The target is a hemerythrin-like metal-binding protein from an unclassified Magnetospirillum.

Target sequence: MPFGGQAMVEIVWQKWFELGNFRIDSEHRVFLDLVMGLNRDFKAGLTPEKQARSLREILKYAEFHFLSEENMMIDIGYPDRQIHTEEHRKLLATLEASIRRLNAGEDILDEFLTFLYEWFCEHTVGVDYRLAQFIAARPG

Starting binder: RFRQSLKFLRKILRVIRRRYRRFVANNPDPDGTDEVEELLELAESATDEDEFAEIIRALMEAFDALMSQ

Computed backbone of the complex, before any changes:
């Protein structure tokens, strides 16, 4: 039982997720909106076909968003780029594997949505926050 | 995943505590901090995992409200 003994936090945007970088914050808003939408549709009764389309959209958006952050890191010579990029790689691999399992009919969507939200929060308040602080501290 | 969720909640507590301390340091005589203060104290004394999770959920909401004013 993946959720036995622990209360789920609500999948919602919070003000303190804002990092102070307009592009990163905007892209995070879209990403979380996609996750929230899939969660809402799941609770309301989701067809496997729509589920697959929604997950593919999330994957493609994550790919775009991570490329955007990685390009920023390259452009500014960010010292922790490799560590940050590895977190992106791990999530993309997990998304691809999860989509294959869901397309095969495995009942893992609720567990995966919880994982994805927790990953988003940890990634945002951790490595993304440090990136945003590094950008803001730059001269100019 | 059950184990990741508890690790997640502990991470959130550490982050909120750190950022709250910075907020107070940067805002002399701050308003609206009582609920965050109370929840941070409750999180330190929680001995039950379900209680802890409820406290962290409330803390996230209270900190969101504080940062939104």
């Amino acid at each position: 039982m993946p959720f036995g003994g622990q209360a789920m936090v609500e999948i919602v945007w919070q003000k303190w997720f804002e990092l102070g970088n307009f592009r990163i914050d905007s892209e995070h808003r879209v990403f979380l909106d996609l996750v929230m939408g899939l969660n809402r549709d799941f609770k309301a009764g989701l067809t496997p076909e729509k589920q697959a389309r929604s997950l593919r959209e999330i994957l493609k958006y994550a790919e775009f968003h991570f490329l955007s952050e990685e390009n920023m890191m390259i452009d500014i010579g960010y010292p922790d780029r490799q560590i940050h990029t590895e977190e992106h790689r791990k999530l993309l691999a997990t998304l691809e594997a999860s989509i294959r399992r869901l397309n095969a009919g495995e009942d893992i969507l609720d567990e995966f949505l919880t994982f994805l939200y927790e990953w988003f929060c940890e990634h945002t308040v951790g490595v993304d926050y440090r990136l945003a602080q590094f950008i803001a501290a730059r001269p100019g | 995943r059950f184990r990741q969720s508890l690790k997640f909640l502990r991470k959130i507590l550490r982050v909120i505590r750190r950022r709250y301390r910075r907020f107070v340091a940067n805002n002399p005589d701050p308003d609206g901090t009582d609920e965050v203060e109370e929840l941070l104290e409750l999180a330190e004394s929680a001995t039950d995992e379900d209680e802890f999770a409820e406290i962290i959920r409330a803390l996230m909401e209270a900190f969101d409200a504080l940062m939104s004013q």

Every structure and every verdict on binding here comes from prediction, and none has been measured.

What happens when the starting binder takes I12M, R22N, E54L and D64N together? The predicted effect is positive, and this design becomes the baseline. In the binder's first helix, Ile12 lies against the target's Trp16, whereas Met12, in a shifted pose, reaches the target's Cys121 and Glu122. Binder position 22 gives up a faint contact with the target's Tyr129 and Gln133, and position 54, in the third helix, has no lasting contact either way.

The binder's Asn64, like the aspartate before it, rests on the target's Gln14 and hydrogen bonds to the backbone of its Lys15. An amide can donate hydrogen bonds as well as accept them, which may suit exposed backbone, but no single mutation can be given the credit.

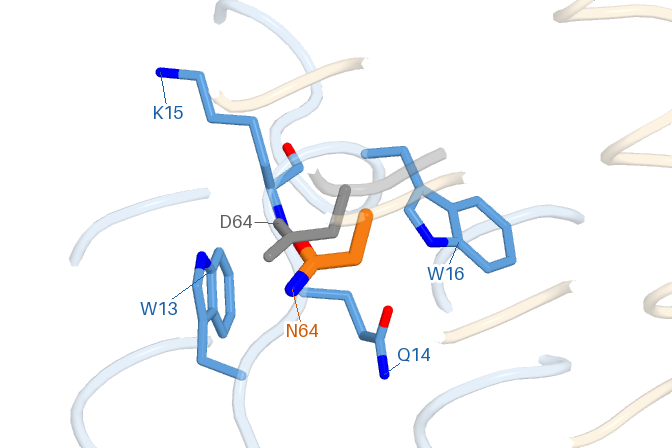
D64N is shown beside target residues Trp13, Gln14, Lys15 and Trp16, with the old side chain in gray, the new one in orange and the target's residues in blue. Dashes in these pictures mark polar contacts in a single prediction; the text follows the consensus of the predictions, so the two can differ.

How does the baseline respond to F2R, F8W, F63R and S68N? The design underperforms badly in silico and is dropped. It cannot be placed on the target with confidence, so only the old contacts offer clues. The binder's Phe2 lies against target residues Glu111, Phe112 and Phe115, its Phe8 against the target's Glu118, Cys121 and Glu122, and its Phe63 against the target's Trp16, while its Ser68 only grazes the target's Lys15. Replacing two aromatic rings with charges and enlarging a third plausibly spoils the packing, though the blame cannot be divided.

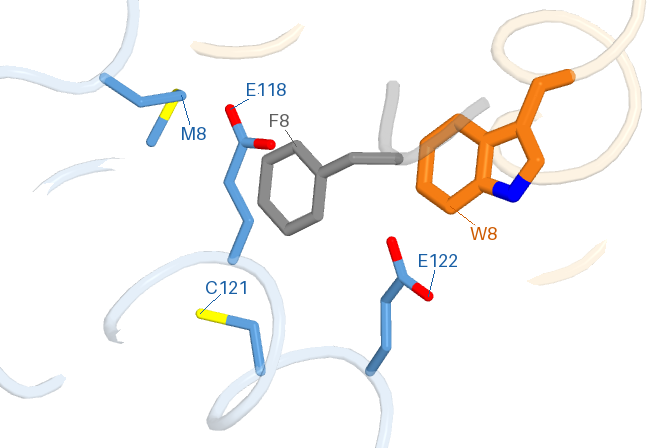
F8W is laid onto the earlier design's pose, near target residues Met8, Glu118, Cys121 and Glu122.

What about L9A alone, in the first helix? The modelled interaction gets weaker, so the binder keeps Leu9. The leucine has no consistent contact with the target, while the alanine meets the target's Trp16 in a different pose. Perhaps leucine supports the binder's own helices in the arrangement that suits the target. A new contact need not be a gain when the whole binder moves.

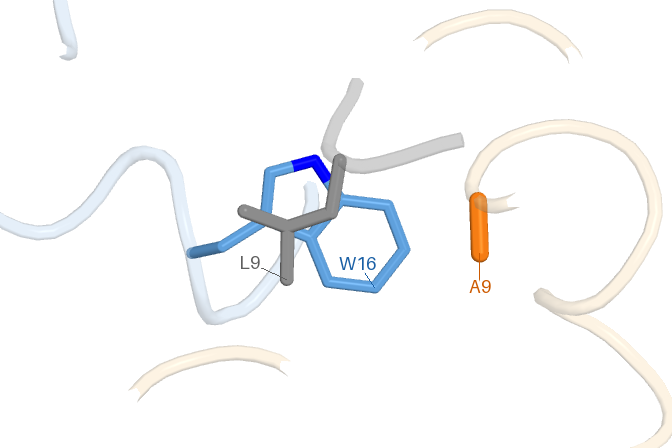
L9A appears with the target's Trp16, the old binder laid onto the new pose.

Does K11R make a difference? The predicted effect is neutral, and the baseline stands. Lysine and arginine at binder position 11 both just brush the target's Glu122, Val125 and Gly126, as might be expected of two long, positive side chains. The binder's Met60 picks up a contact with the target's Val9, with no evident benefit.

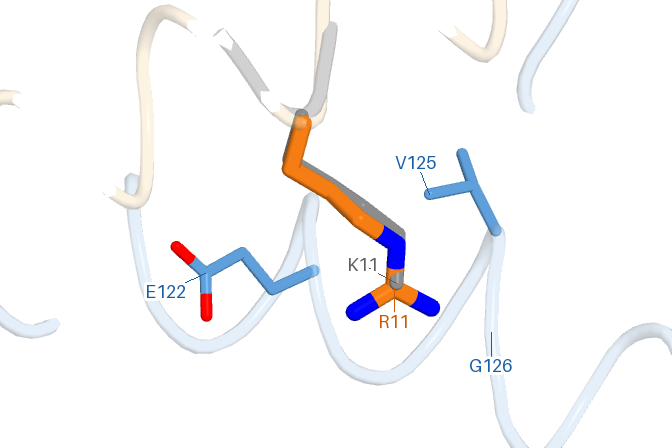
K11R is shown with target residues Glu122, Val125 and Gly126.

What does M60L do in the third helix? It is expected to reduce affinity sharply, and the binder retains Met60. Both side chains touch the target's Trp16, but with leucine present the binder's Ile16 loses its own contact with that ring, even as its Lys11 settles against the target's Glu122. Methionine is flexible and unbranched, so a likely reading is that the shorter, branched leucine upsets the fit of neighboring side chains around the tryptophan.

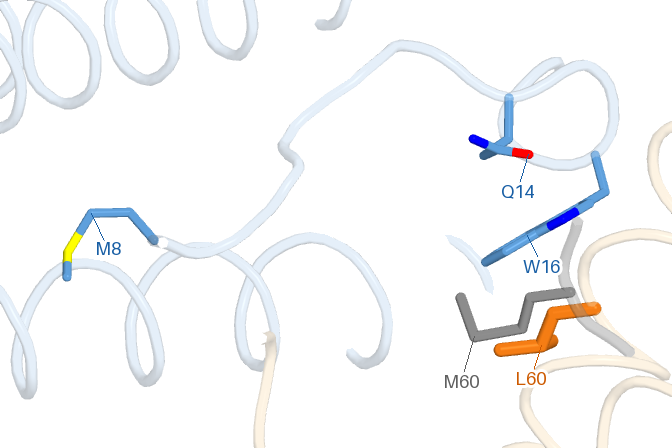
M60L is shown among target residues Met8, Gln14 and Trp16.

And N64R, one turn along the same helix? The predicted effect is strongly negative, so the mutation is left behind. Arginine still leans on the target's Gln14, but the asparagine's hydrogen bond to the target backbone at Lys15 is gone. New contacts from binder residues Arg57 and Met60 to the target's Val9 do not compensate. Arginine is probably too long to put its polar end where the short amide sits.

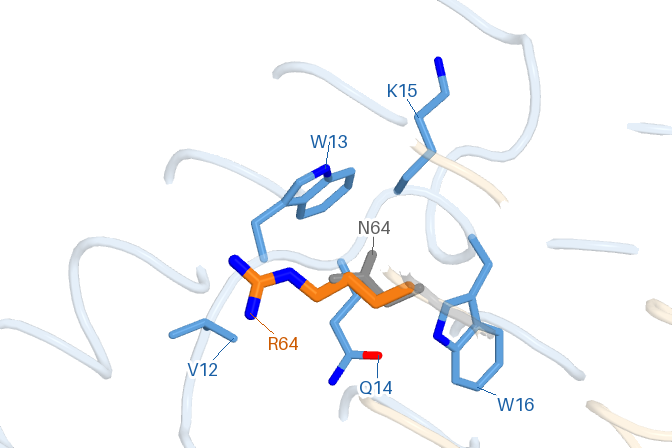
N64R is shown beside the target stretch from Val12 to Trp16.

How does N64V fare at that position? The modelled interaction gets much weaker, and the binder's Asn64 stays. Valine sits against the target's Lys15 and Trp16, but its side chain cannot form a hydrogen bond. The pose shifts: the binder's first two residues engage the target's Met8, Val9 and Ile11, while its Met12 leaves the target's Cys121 and Glu122 and its Arg19 loses a bond to the target backbone at Trp16. Compact size alone seems insufficient without a polar group.

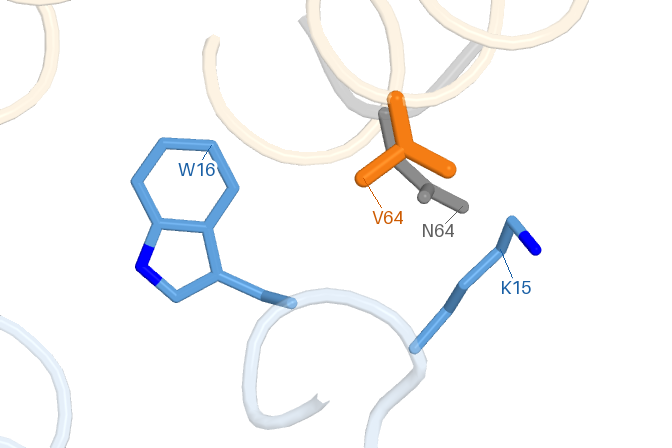
N64V appears with target residues Lys15 and Trp16, the old binder laid onto the new pose.

What follows from S5R, near the start of the first helix? This design outperforms the baseline in silico and takes its place. The binder's Ser5 hydrogen bonds to the target's Glu118, whereas Arg5 lies along the target's Met8. As the pose shifts, the binder's Lys11 forms a salt bridge with that same Glu118. The binder's Phe8 moves from the target's Cys121 and Glu122 to its Tyr117, and the binder's Met12 also leaves Glu122. The gain may owe as much to this rearrangement, which pairs opposite charges, as to the arginine's own contact.

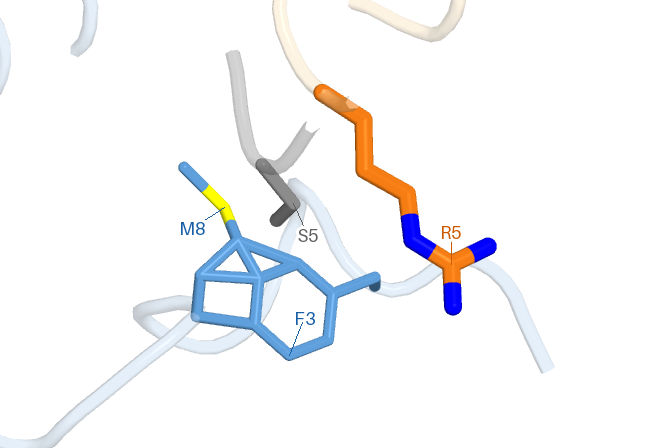
S5R appears with target residues Phe3 and Met8, the old binder laid onto the new pose.

Where does M67T take this new baseline? It is expected to reduce affinity greatly and is not kept. Near the end of the binder's third helix, Met67 covers the target's Lys15 and Trp16, which the short, polar threonine scarcely reaches. The pose shifts, the binder's Lys11 loses its salt bridge to the target's Glu118, and its Phe8 slides from the target's Tyr117 back to Cys121. The long, nonpolar methionine may help hold the whole binder in position.

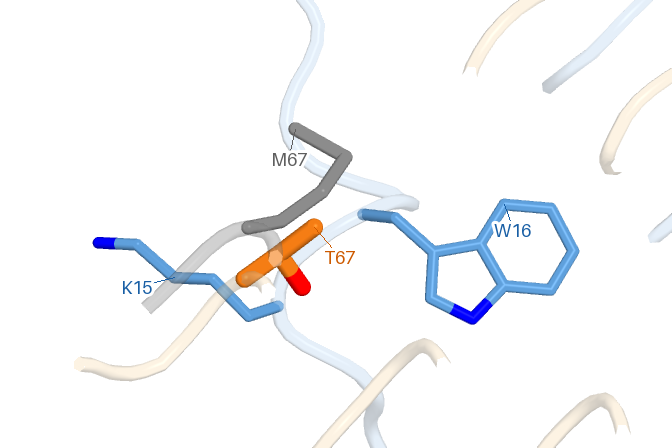
M67T is shown with target residues Lys15 and Trp16.

What would you expect from K11Q? The design underperforms in silico by a wide margin, so lysine remains. In this baseline the binder's Lys11 forms salt bridges with the target's Glu118 and Glu122, while neutral glutamine only skims Glu122. The pose shifts too, with binder residues Phe8, Met12 and Val15 losing the target's Tyr117, Glu118 and Cys121 respectively, although the first two find other contacts. Since arginine is tolerated here in the earlier pose, positive charge is probably what this acidic patch rewards.

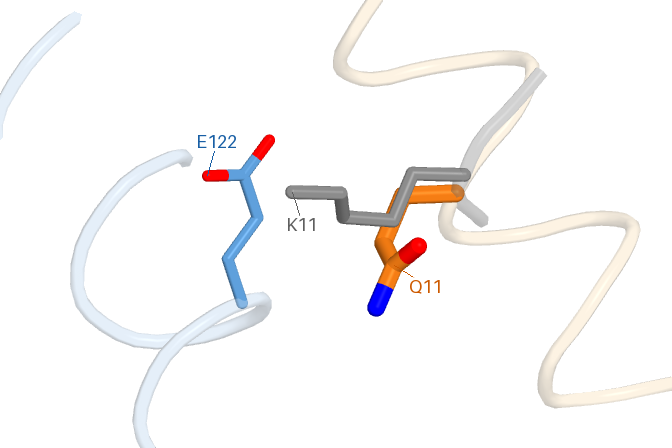
K11Q appears with the target's Glu122, the old binder laid onto the new pose.

How about I16T, further along the first helix? The predicted effect is severely negative, and the baseline is unchanged. The binder's Ile16 presses against the target's Trp16, and with threonine no reliable pose emerges. Both side chains branch close to the backbone, but threonine is smaller and carries a hydroxyl, which suggests that the tryptophan needs nonpolar bulk beside it.

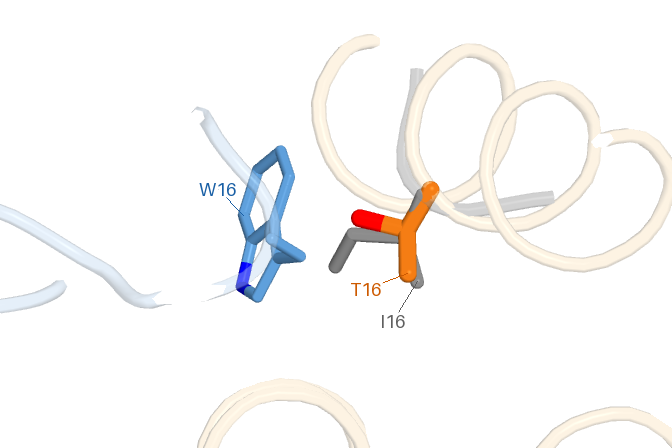
I16T is laid onto the earlier design's pose, next to the target's Trp16.

Which way does R5E move things? The modelled interaction gets weaker, and the binder keeps Arg5. The arginine's contact with the target's Met8 disappears, and glutamate finds no stable partner. The binder's Met12 also loses the target's Glu118, and its Met60 the target's Val9. Glutamate has less reach than arginine, and its negative charge may be unwelcome on a helix that faces acidic target residues.

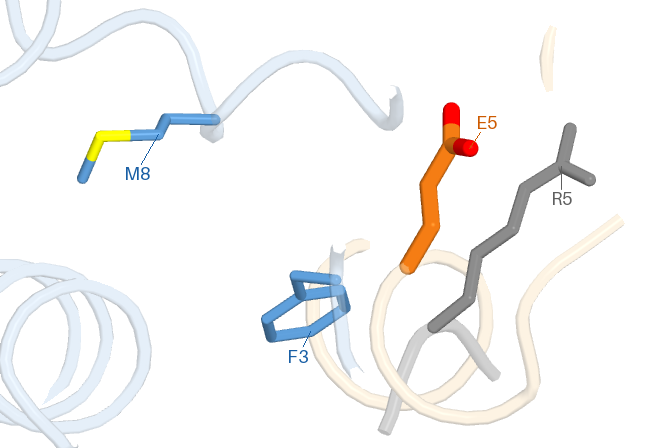
R5E is shown with target residues Phe3 and Met8.

What comes of R57K in the third helix? It is expected to enhance affinity, and it joins the baseline. The binder's Arg57 has no persistent contact with the target at this stage, and Lys57 only grazes the target's Ala7. The charge is the same, and the contacts do not explain the improvement.

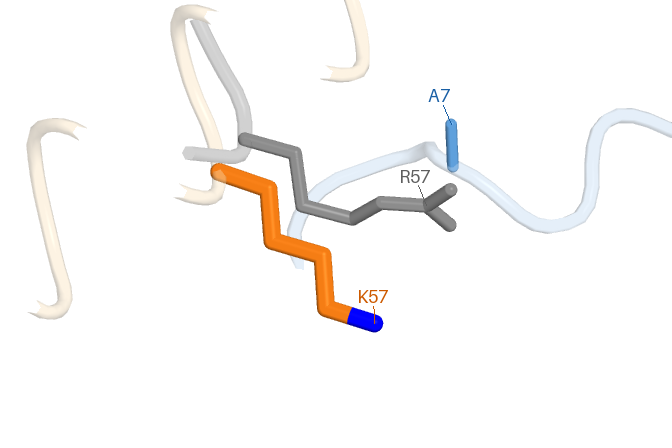
R57K is shown with the target's Ala7.

With S5R and R57K in place, what does N64R do? The design underperforms heavily in silico and is discarded. The binder's Asn64 now nestles against the target's Gln14 and Lys15, hydrogen bonding to Gln14 and to the backbone of Lys15 and Trp16. With arginine, no trustworthy pose is found. A large loss in both backgrounds supports the idea that this site calls for a short polar side chain.

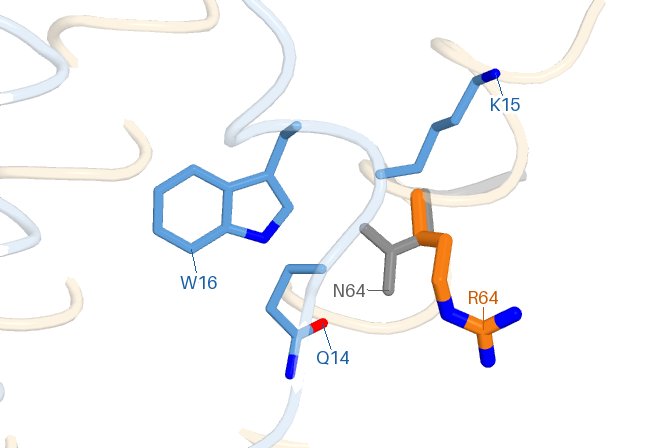
N64R is laid onto the earlier design's pose, beside target residues Gln14, Lys15 and Trp16.

Does S68A, near the binder's end, change the picture? The modelled interaction stays about as strong, and serine is retained. Either residue makes only glancing contact with the target's Lys15, so the hydroxyl appears to contribute little at this edge of the interface.

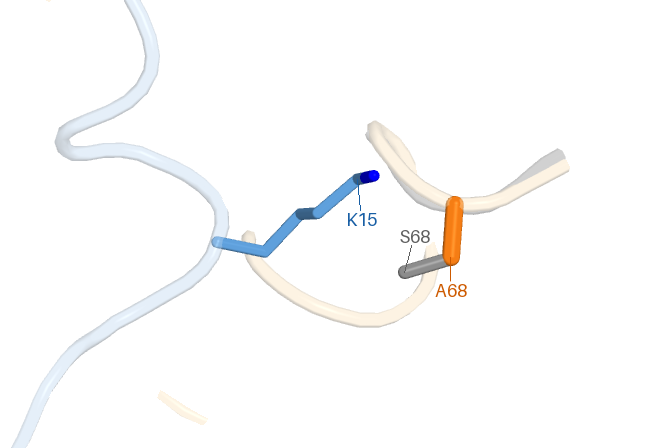
S68A is shown with the target's Lys15.

What is the effect of R19A in the first helix? Expected affinity is essentially unchanged, and the baseline stays. The binder's Arg19 hydrogen bonds to the target backbone at Trp16 and Glu18. Alanine loses those bonds but preserves contact with the target's Trp16 and Val125. Meanwhile the binder's Asn22 gains a bond to the target backbone at Val125, and its Asn64 loses the one at Trp16. The new bond may compensate, or the arginine's bonds may barely repay the cost of fixing a flexible, well-hydrated side chain in place.

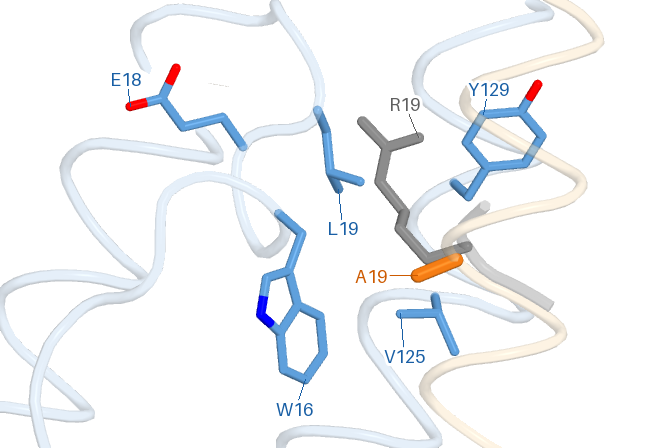
R19A is shown among target residues Trp16, Glu18, Leu19, Val125 and Tyr129.

And how does M67T behave now that the binder carries Lys57? The predicted effect is strongly negative, so methionine stays. This time threonine does maintain contact with the target's Lys15 and Trp16, while the binder's Asn64 loses its bond to the target backbone at Trp16. That bond also disappears with R19A at no apparent cost, so the contacts do not fully explain the drop. Both threonine designs suggest that methionine supplies a nonpolar fit that a small polar residue cannot match.

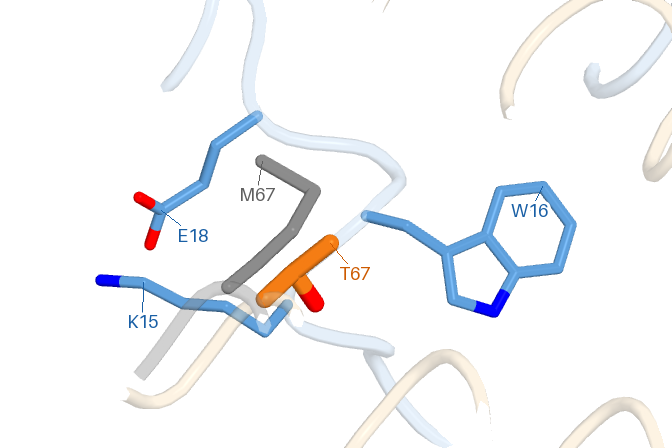
M67T is shown with target residues Lys15, Trp16 and Glu18.

Which design comes out best overall? It is the one carrying S5R, I12M, R22N, E54L, R57K and D64N, which far outperforms the starting binder in silico and has a confidently predicted interface.

Final binder: RFRQRLKFLRKMLRVIRRRYRNFVANNPDPDGTDEVEELLELAESATDEDEFALIIKALMEAFNALMSQ

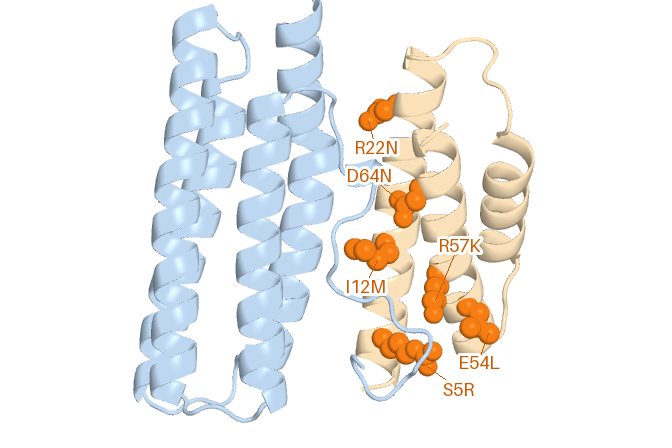
The whole final complex shows the target in pale blue and the binder in pale orange, with side chains that differ from the start as orange spheres.

So what does this target want from a binder? The predictions favor a nonpolar enclosure for the target's Trp16, built from binder residues Val15, Ile16, Met60, Phe63 and Met67. Shape appears to count alongside hydrophobicity, with methionine preferred to leucine at position 60. Next to this cluster, they favor a short polar side chain, the binder's Asn64, that can hydrogen bond to the target's backbone.

Along the target helix bearing Tyr117, Cys121 and Val125, the binder's Phe8, Met12 and Val15 supply the packing, and a positive charge at binder position 11 pairs with the target's Glu118 and Glu122. The predictions also prefer the binder's Arg5, Leu9 and Lys57, although direct contacts account for these less well, while positions 19 and 68 each tolerate alanine. They argue against threonine at binder positions 16 and 67, arginine or valine at 64, loss of the charge at 11, glutamate at 5, and replacing the interface phenylalanines together.